Engineer: A tryptophan sits in a loop at this site on bacterial D-aminoacyl-tRNA deacylase, and our binder is a nanobody.
The target sequence is: MRVIVQRVLSASVASGDESAVHIGPGLLVLSGIAPADDQAALGWMCRKVVNLRIFDDEAGRMNRSVKDIGGEILLVSQFTLYSDVSSGNRPGFSGAAGYDIAKPLFEKFHQMVQQEMERPVATGWYGEHMQVALVNDGPVTLIIDSPTRS
The starting nanobody is: QVQLVESGGGLVQTGGSLRLSCAASGRTSNILAMGWFRQAPGKEREFVSSIYWSLGTTFYANSVKGRFTISRDNAKNTVYLQMNSLKAEDTAVYYCAATAYARLGPLKEEDVSYWGQGTQVTVSS

In silico complex, binder last:
């Protein structure tokens, strides 16, 4: 499993004629599912995202998680995080799981993040064309891959 | 598009019970909470109850605590409002509401993304 985590002052997602869904201070999390991803990969990533210490404490050091600051999360599916451009300029995405595998796992990941946060986590519309807007706070952007099995 | 369809309204005597249902259909995957508001004639719409869709945490207006119970059936995309010990002041149009916003606490009217058409509840003495 691969995510891009961005610390934001605000973020939003829209699709078609639907009104945009907004969050305030917190995290935008773009997530891609690999074919071999399982409960353990989802669990590890969920705990990592929720407990990531990238918000400032009282002394100005990054020692607080999104949960510690009462922040919001916008979770958006992004299979294109598994792009391969190594042999041409047209990206391949063979590292990403197909729709029928990825959608249920993404939905499970969303529920796990809500459980770990103990509050609702905003999301978009799986598989739809979406417009994502954000104000990155920092900037702070992390690329996180779930561990591979040995 | 999300569509919310209420059912179960009607006429009931004081002290009686009704169970309201609200079925959600369409693009429901981003719904995070559902609940009920009500509007009596000549009054502003007021919060009744809400539930976090996934977590199941419930919230109630003080005027209905102990008498009303909200629940959900995730498999049917449906929320229920069990209304017991009904009073004349419970007479109103009851609106189902759903939100895609990740707010803490009771569902606020300003955060409602989708509304039902409403169902009439009338409590007679």
């Amino acid at each position: 499993m691969r995510v891009i985590v961005q610390r934001v002052l605000s973020a939003s997602v829209a699709s078609g004629d639907e009104s945009a869904v907004h969050i305030g201070p917190g995290l935008l999390v773009l997530s891609g599912i690999a074919p071999a991803d399982d409960q353990a990969a989802l669990g590890w990533m969920c705990r990592k995202v929720v407990n990531l210490r990238i918000f400032d404490d009282e002394a100005g050091r990054m020692n607080r998680s999104v949960k510690d600051i009462g922040g919001e999360i916008l979770l958006v599916s992004q299979f294109t995080l598994y792009s391969d451009v190594s042999s041409g300029n047209r990206p391949g995405f063979s590292g990403a799981a197909g729709y029928d595998i990825a959608k249920p796992l993404f939905e499970k990941f969303h529920q796990m993040v809500q459980q770990e946060m103990e509050r609702p986590v905003a999301t978009g519309w799986y598989g739809e064309h979406m417009q994502v807007a954000l104000v990155n706070d920092g900037p702070v952007t992390l690329i996180i891959d779930s561990p591979t099995r040995s | 598009q999300v569509q919310l369809v209420e059912s179960g309204g009607g006429l009931v005597q004081t002290g009686g019970s009704l169970r309201l249902s609200c079925a959600a259909s369409g693009r429901t995957s981003n719904i995070l909470a559902m609940g009920w508001f009500r509007q009596a004639p000549g009054k502003e719409r007021e919060f009744v109850s809400s539930i976090y869709w996934s977590l199941g945490t419930t919230f109630y207006a003080n005027s209905v605590k102990g008498r009303f119970t909200i629940s959900r059936d995730n498999a049917k995309n449906t929320v229920y409002l069990q209304m017991n010990s009904l009073k004349a002041e419970d007479t109103a149009v009851y609106y189902c509401a759903a939100t895609a916003y990740a707010r803490l606490g009771p569902l606020k009217e300003e955060d409602v993304s989708y509304w039902g058409q409403g169902t009439q509840v009338t409590v007679s003495s």
What surrounds that tryptophan?

Analyst: It is the target's W125, and the site also includes acidic E18 and E128, a loop running from E118 to G124, and a helix bearing Q111, Q114 and Q115. Numbering is sequential along each chain, not an antibody scheme. All structures and outcomes here are computed estimates, and none has been measured.

Engineer: The first round swaps the binder's S54->G and L55->A, in CDR2. What happens?

Analyst: Predicted binding is greatly reduced. S54 hydrogen-bonds to the target's Q111, and L55 rests against its Q115, E118 and R119. With both trimmed, the nanobody cannot be placed reliably, so we keep the start.

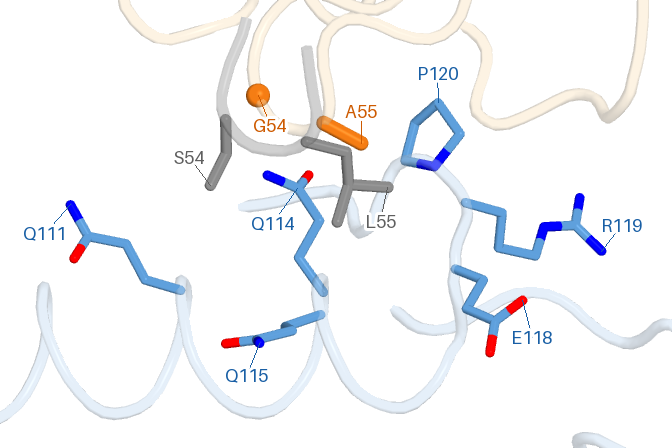
L55->A and S54->G near the target's Q111, Q115, E118 and R119, with old side chains gray, new ones orange and target residues blue. Only one of the repeated predictions is pictured each time, with dashes for its possible hydrogen bonds; a bond that most other predictions lack is treated as absent in the text.

Engineer: What about L32->E in CDR1 with L104->T in CDR3?

Analyst: The pair scores far below the start. L32 lies against the target's P120, V121 and A122, and L104 against its R119. No dependable pose emerges. A charge on that nonpolar patch may be costly, but neither swap is isolated.

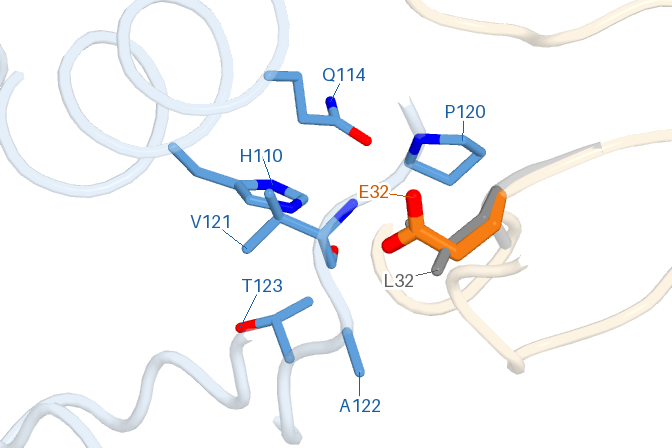
L32->E, laid onto the earlier design's pose, near the target's P120, V121 and A122.

Engineer: And S54->H with L104->W?

Analyst: They are predicted to be strongly deleterious. H54 gives up the hydrogen bond to Q111 and meets the target's Q114, while W104 covers R119 and P120. CDR3 gains backbone bonds to the target's H22, but CDR1 loses contact with W125, T123 and P120. The larger rings may shift the whole nanobody.

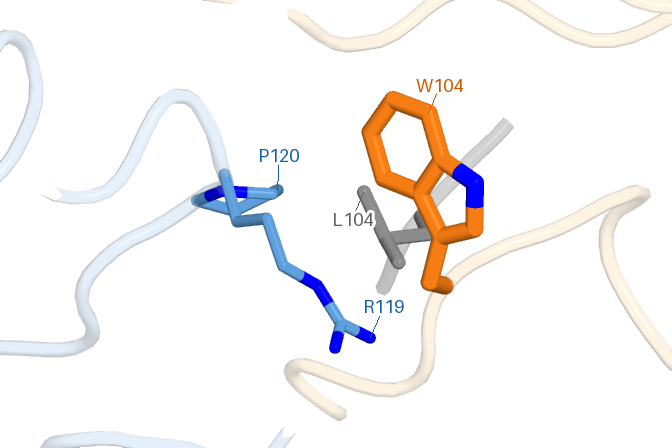
L104->W beside the target's R119 and P120.

Engineer: How does L104->D fare alone?

Analyst: It is predicted to bind more tightly, and becomes the running best. Like leucine, the aspartate lies against R119, with no salt bridge evident. Elsewhere the binder's S29 gains a hydrogen bond to W125 and L55 reaches Q114, while some CDR1 contacts go. The local contacts don't explain the gain.

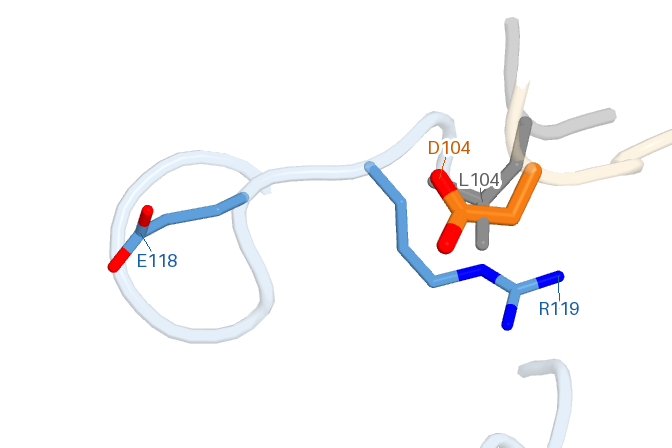
L104->D beside the target's E118 and R119.

Engineer: Then A100->R, D104->K and Y114->R, all in CDR3?

Analyst: Predicted binding is improved, and all three go into the running best. A100 had a backbone bond to H22, and the binder's Y114 touched the target's S19. Now both arginines form salt bridges with E18, and R100 also lies along the target's V21 and W125. Pairing with that acid plausibly helps, though no swap can take sole credit. K104 still contacts R119, which suggests that position needs no negative charge.

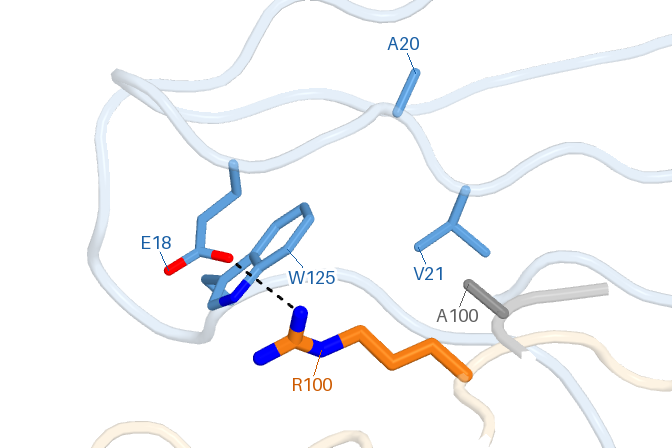
A100->R among the target's E18, A20, V21 and W125.

Engineer: What does S54->I do?

Analyst: It is predicted to be neutral, so serine stays. In the running best, S54 only grazes Q111 and Q114. Isoleucine sits more fully against both, but extra nonpolar contact with these polar residues seems to earn little.

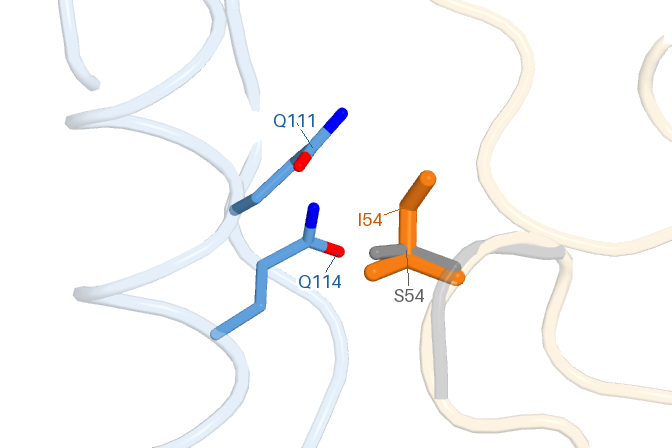
S54->I beside the target's Q111 and Q114.

Engineer: Suppose we combine L55->G and R100->N?

Analyst: That is predicted to bind more weakly. Glycine loses the leucine's hold on Q114, Q115, E118 and R119. N100 keeps V21 but loses W125 and the salt bridge to E18. Either loss could be responsible.

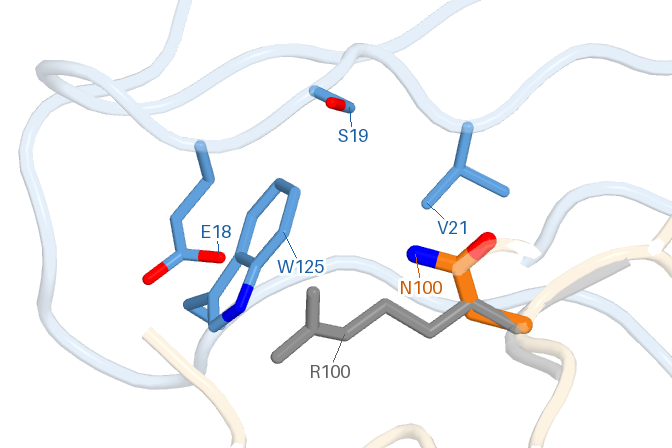
R100->N near the target's E18, V21 and W125.

Engineer: And L55->V with R100->L?

Analyst: The calculation disfavors this pair. The shorter valine just brushes Q114, E118 and R119. L100 moves to the target's S19 and A20 and makes a backbone bond to H22, but it cannot form a salt bridge with E18. Nonpolar character alone appears insufficient.

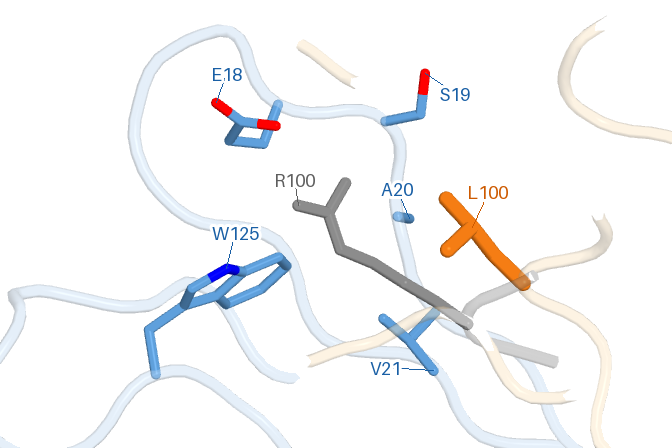
R100->L near the target's E18, S19, A20, V21 and W125.

Engineer: What about L55->S by itself?

Analyst: It scores below the running best. Serine makes no lasting contact where leucine spanned Q114, Q115, E118 and R119. This isolates position 55, and suggests that leucine's reach lets it cover the hydrocarbon parts of those long side chains.

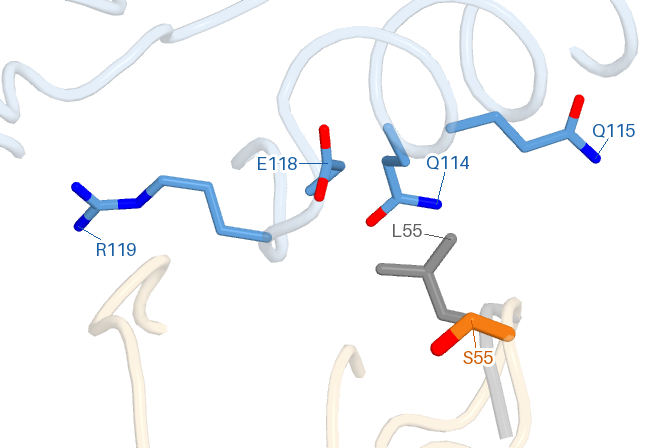
L55->S near the target's Q114, Q115, E118 and R119.

Engineer: How do R27->T and L32->V in CDR1 do with the binder's R114->E?

Analyst: Predicted binding is sharply reduced. T27 still meets W125 but loses the arginine's salt bridges to E18 and E128. E114 loses its bridge to E18 and drops out of contact, while V32 moves from the P120 patch to the target's Q114. Removing positive charge and adding an acid near E18 is a likely cause.

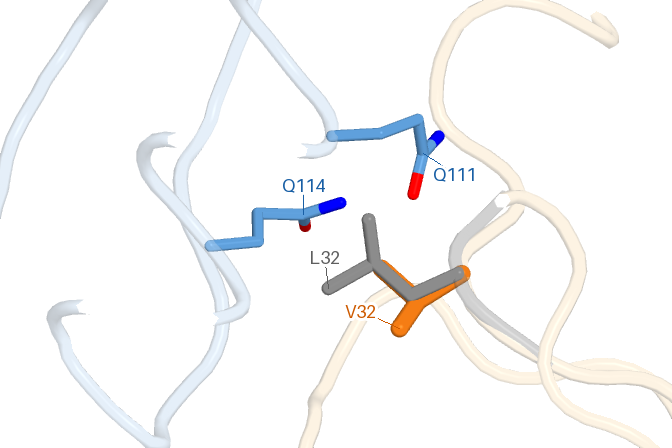
L32->V near the target's Q111 and Q114, with the old binder laid onto the new pose.

Engineer: Take Y52->R and L55->G in CDR2, plus Y101->T in CDR3. What is the result?

Analyst: The set is heavily disfavored by the calculation. Y52 rested on P120, L55 on Q114, Q115, E118 and R119, and Y101 on V21 and H22. The variant has no trustworthy placement, so its contacts cannot be read or the blame divided.

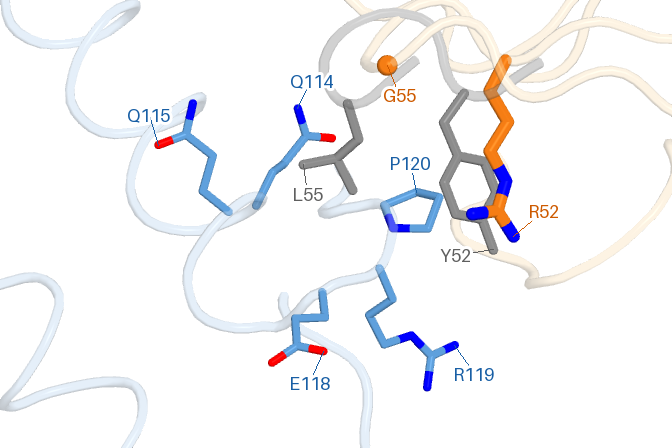
Y52->R and L55->G near the target's Q114, Q115, E118, R119 and P120.

Engineer: And L55->S together with A102->F in CDR3?

Analyst: This scores far below the running best. A102 nestles against P120, V121 and A122, with its backbone hydrogen-bonded to R119. The modelled binding mode becomes unreliable, which did not happen with L55->S alone, so the phenylalanine probably adds harm by crowding the loop.

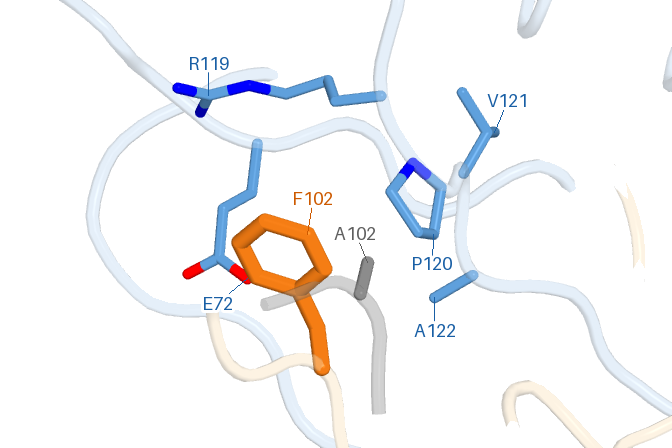
A102->F near the target's E72, R119, P120, V121 and A122.

Engineer: What comes of L32->V with Y101->S?

Analyst: The pair is predicted to be beneficial, and both join the running best. V32 keeps only P120 from the leucine's patch, and S101 leaves V21 and H22 and merely skims P120. A102 gains contact with the target's E72, while the binder's R103 loses its salt bridge there. The contacts don't explain the improvement, though smaller side chains may let the loops settle. Evidently V32 can be tolerated, despite its earlier appearance in a poorly scoring set.

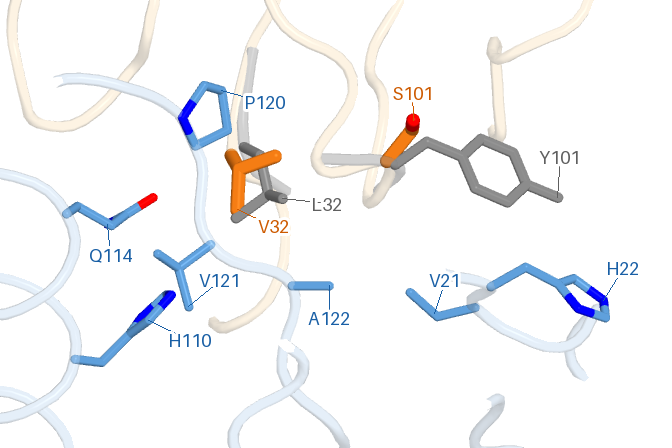
L32->V and Y101->S near the target's V21, H22, P120, V121 and A122.

Engineer: How about R100->K and R103->W, both in CDR3?

Analyst: They are predicted to bind much more weakly. R100 bridged to E18 and lay along V21 and W125, while R103 had only slight contact with E72, R119 and P120. No convincing pose results. Lysine keeps the charge but lacks arginine's flat end, and tryptophan adds bulk, so either might be at fault.

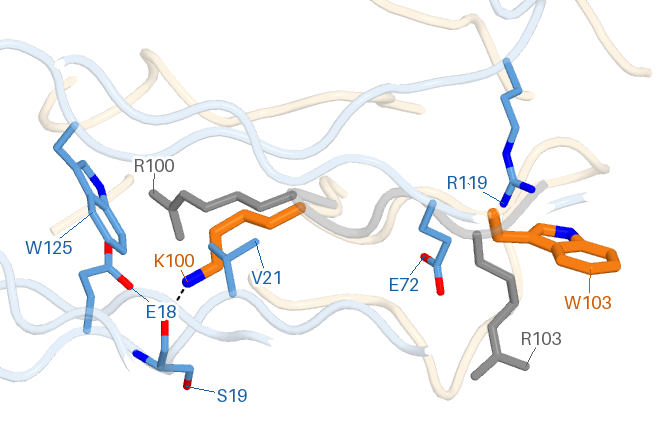
R100->K and R103->W near the target's E18, V21, E72, R119 and W125.

Engineer: What if we make N30->D in CDR1, S54->T and R114->T?

Analyst: The calculation strongly disfavors them. N30 fitted against T123, G124 and W125 and hydrogen-bonded to the G124 backbone, whereas aspartate hardly reaches them. T54 trades a hydrogen bond to Q111 for one to the target's Q114, and the binder's T114 loses E18. Aspartate lacks asparagine's side-chain donor, which may matter alongside the lost salt bridge.

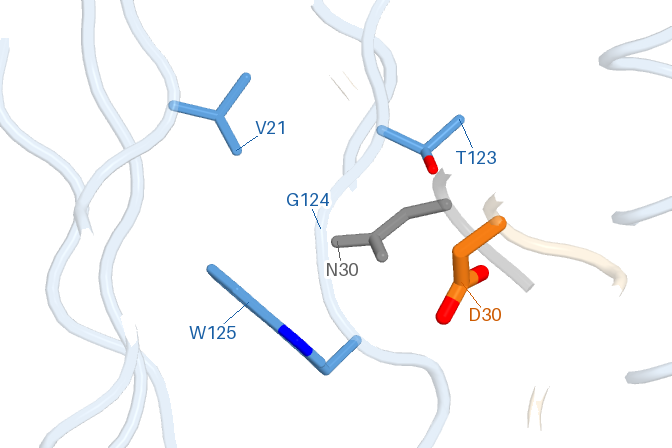
N30->D near the target's V21, T123, G124 and W125.

Engineer: And Y52->L, L55->Q and K104->Q?

Analyst: Predicted binding is reduced by a wide margin. L52 keeps P120 but loses the tyrosine's contact with R119, and Q104 stays against R119. Q55 hydrogen-bonds to the backbone of the target's Q114 and R119 but no longer covers Q115 or E118. S54 gains bonds to Q115, yet the new polar contacts apparently fail to repay the lost packing.

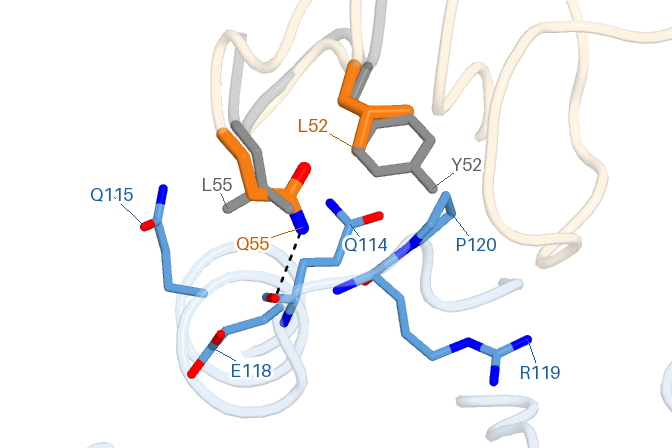
L55->Q and Y52->L near the target's Q114, Q115, E118, R119 and P120.

Engineer: Which design comes out best overall?

Analyst: The one carrying L32->V, A100->R, Y101->S, L104->K and Y114->R. It scores far above the start, and its interface is modelled with confidence.
Its sequence is: QVQLVESGGGLVQTGGSLRLSCAASGRTSNIVAMGWFRQAPGKEREFVSSIYWSLGTTFYANSVKGRFTISRDNAKNTVYLQMNSLKAEDTAVYYCAATRSARKGPLKEEDVSRWGQGTQVTVSS

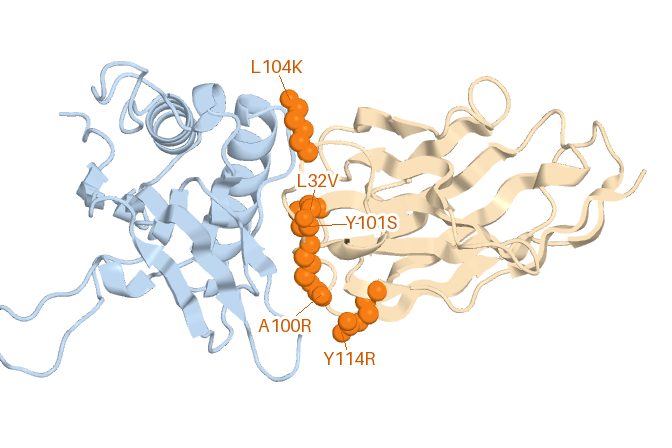
The final complex, with the target pale blue, the binder pale orange and side chains that differ from the start as orange spheres.

Engineer: So what does this target want from a binder?

Analyst: The predictions favor arginines at binder positions 27, 100 and 114 around the target's E18, with R27 also reaching E128 and both R27 and R100 lying against W125. They favor leucine at 55, spanning the target's Q114, Q115, E118 and R119. Along the target's loop, the best design places Y52 and V32 against P120, a small A102 against V121 and A122, and N30 at the G124 backbone. Position 54 accepts serine or isoleucine, 101 can be small, and 104 can carry either charge.

The calculation disfavors shortening L55. It also points away from removing the arginines around E18, putting acids at 30, 32 or 114, and adding large rings at 102 to 104, though those lessons rest on combined swaps and are less certain.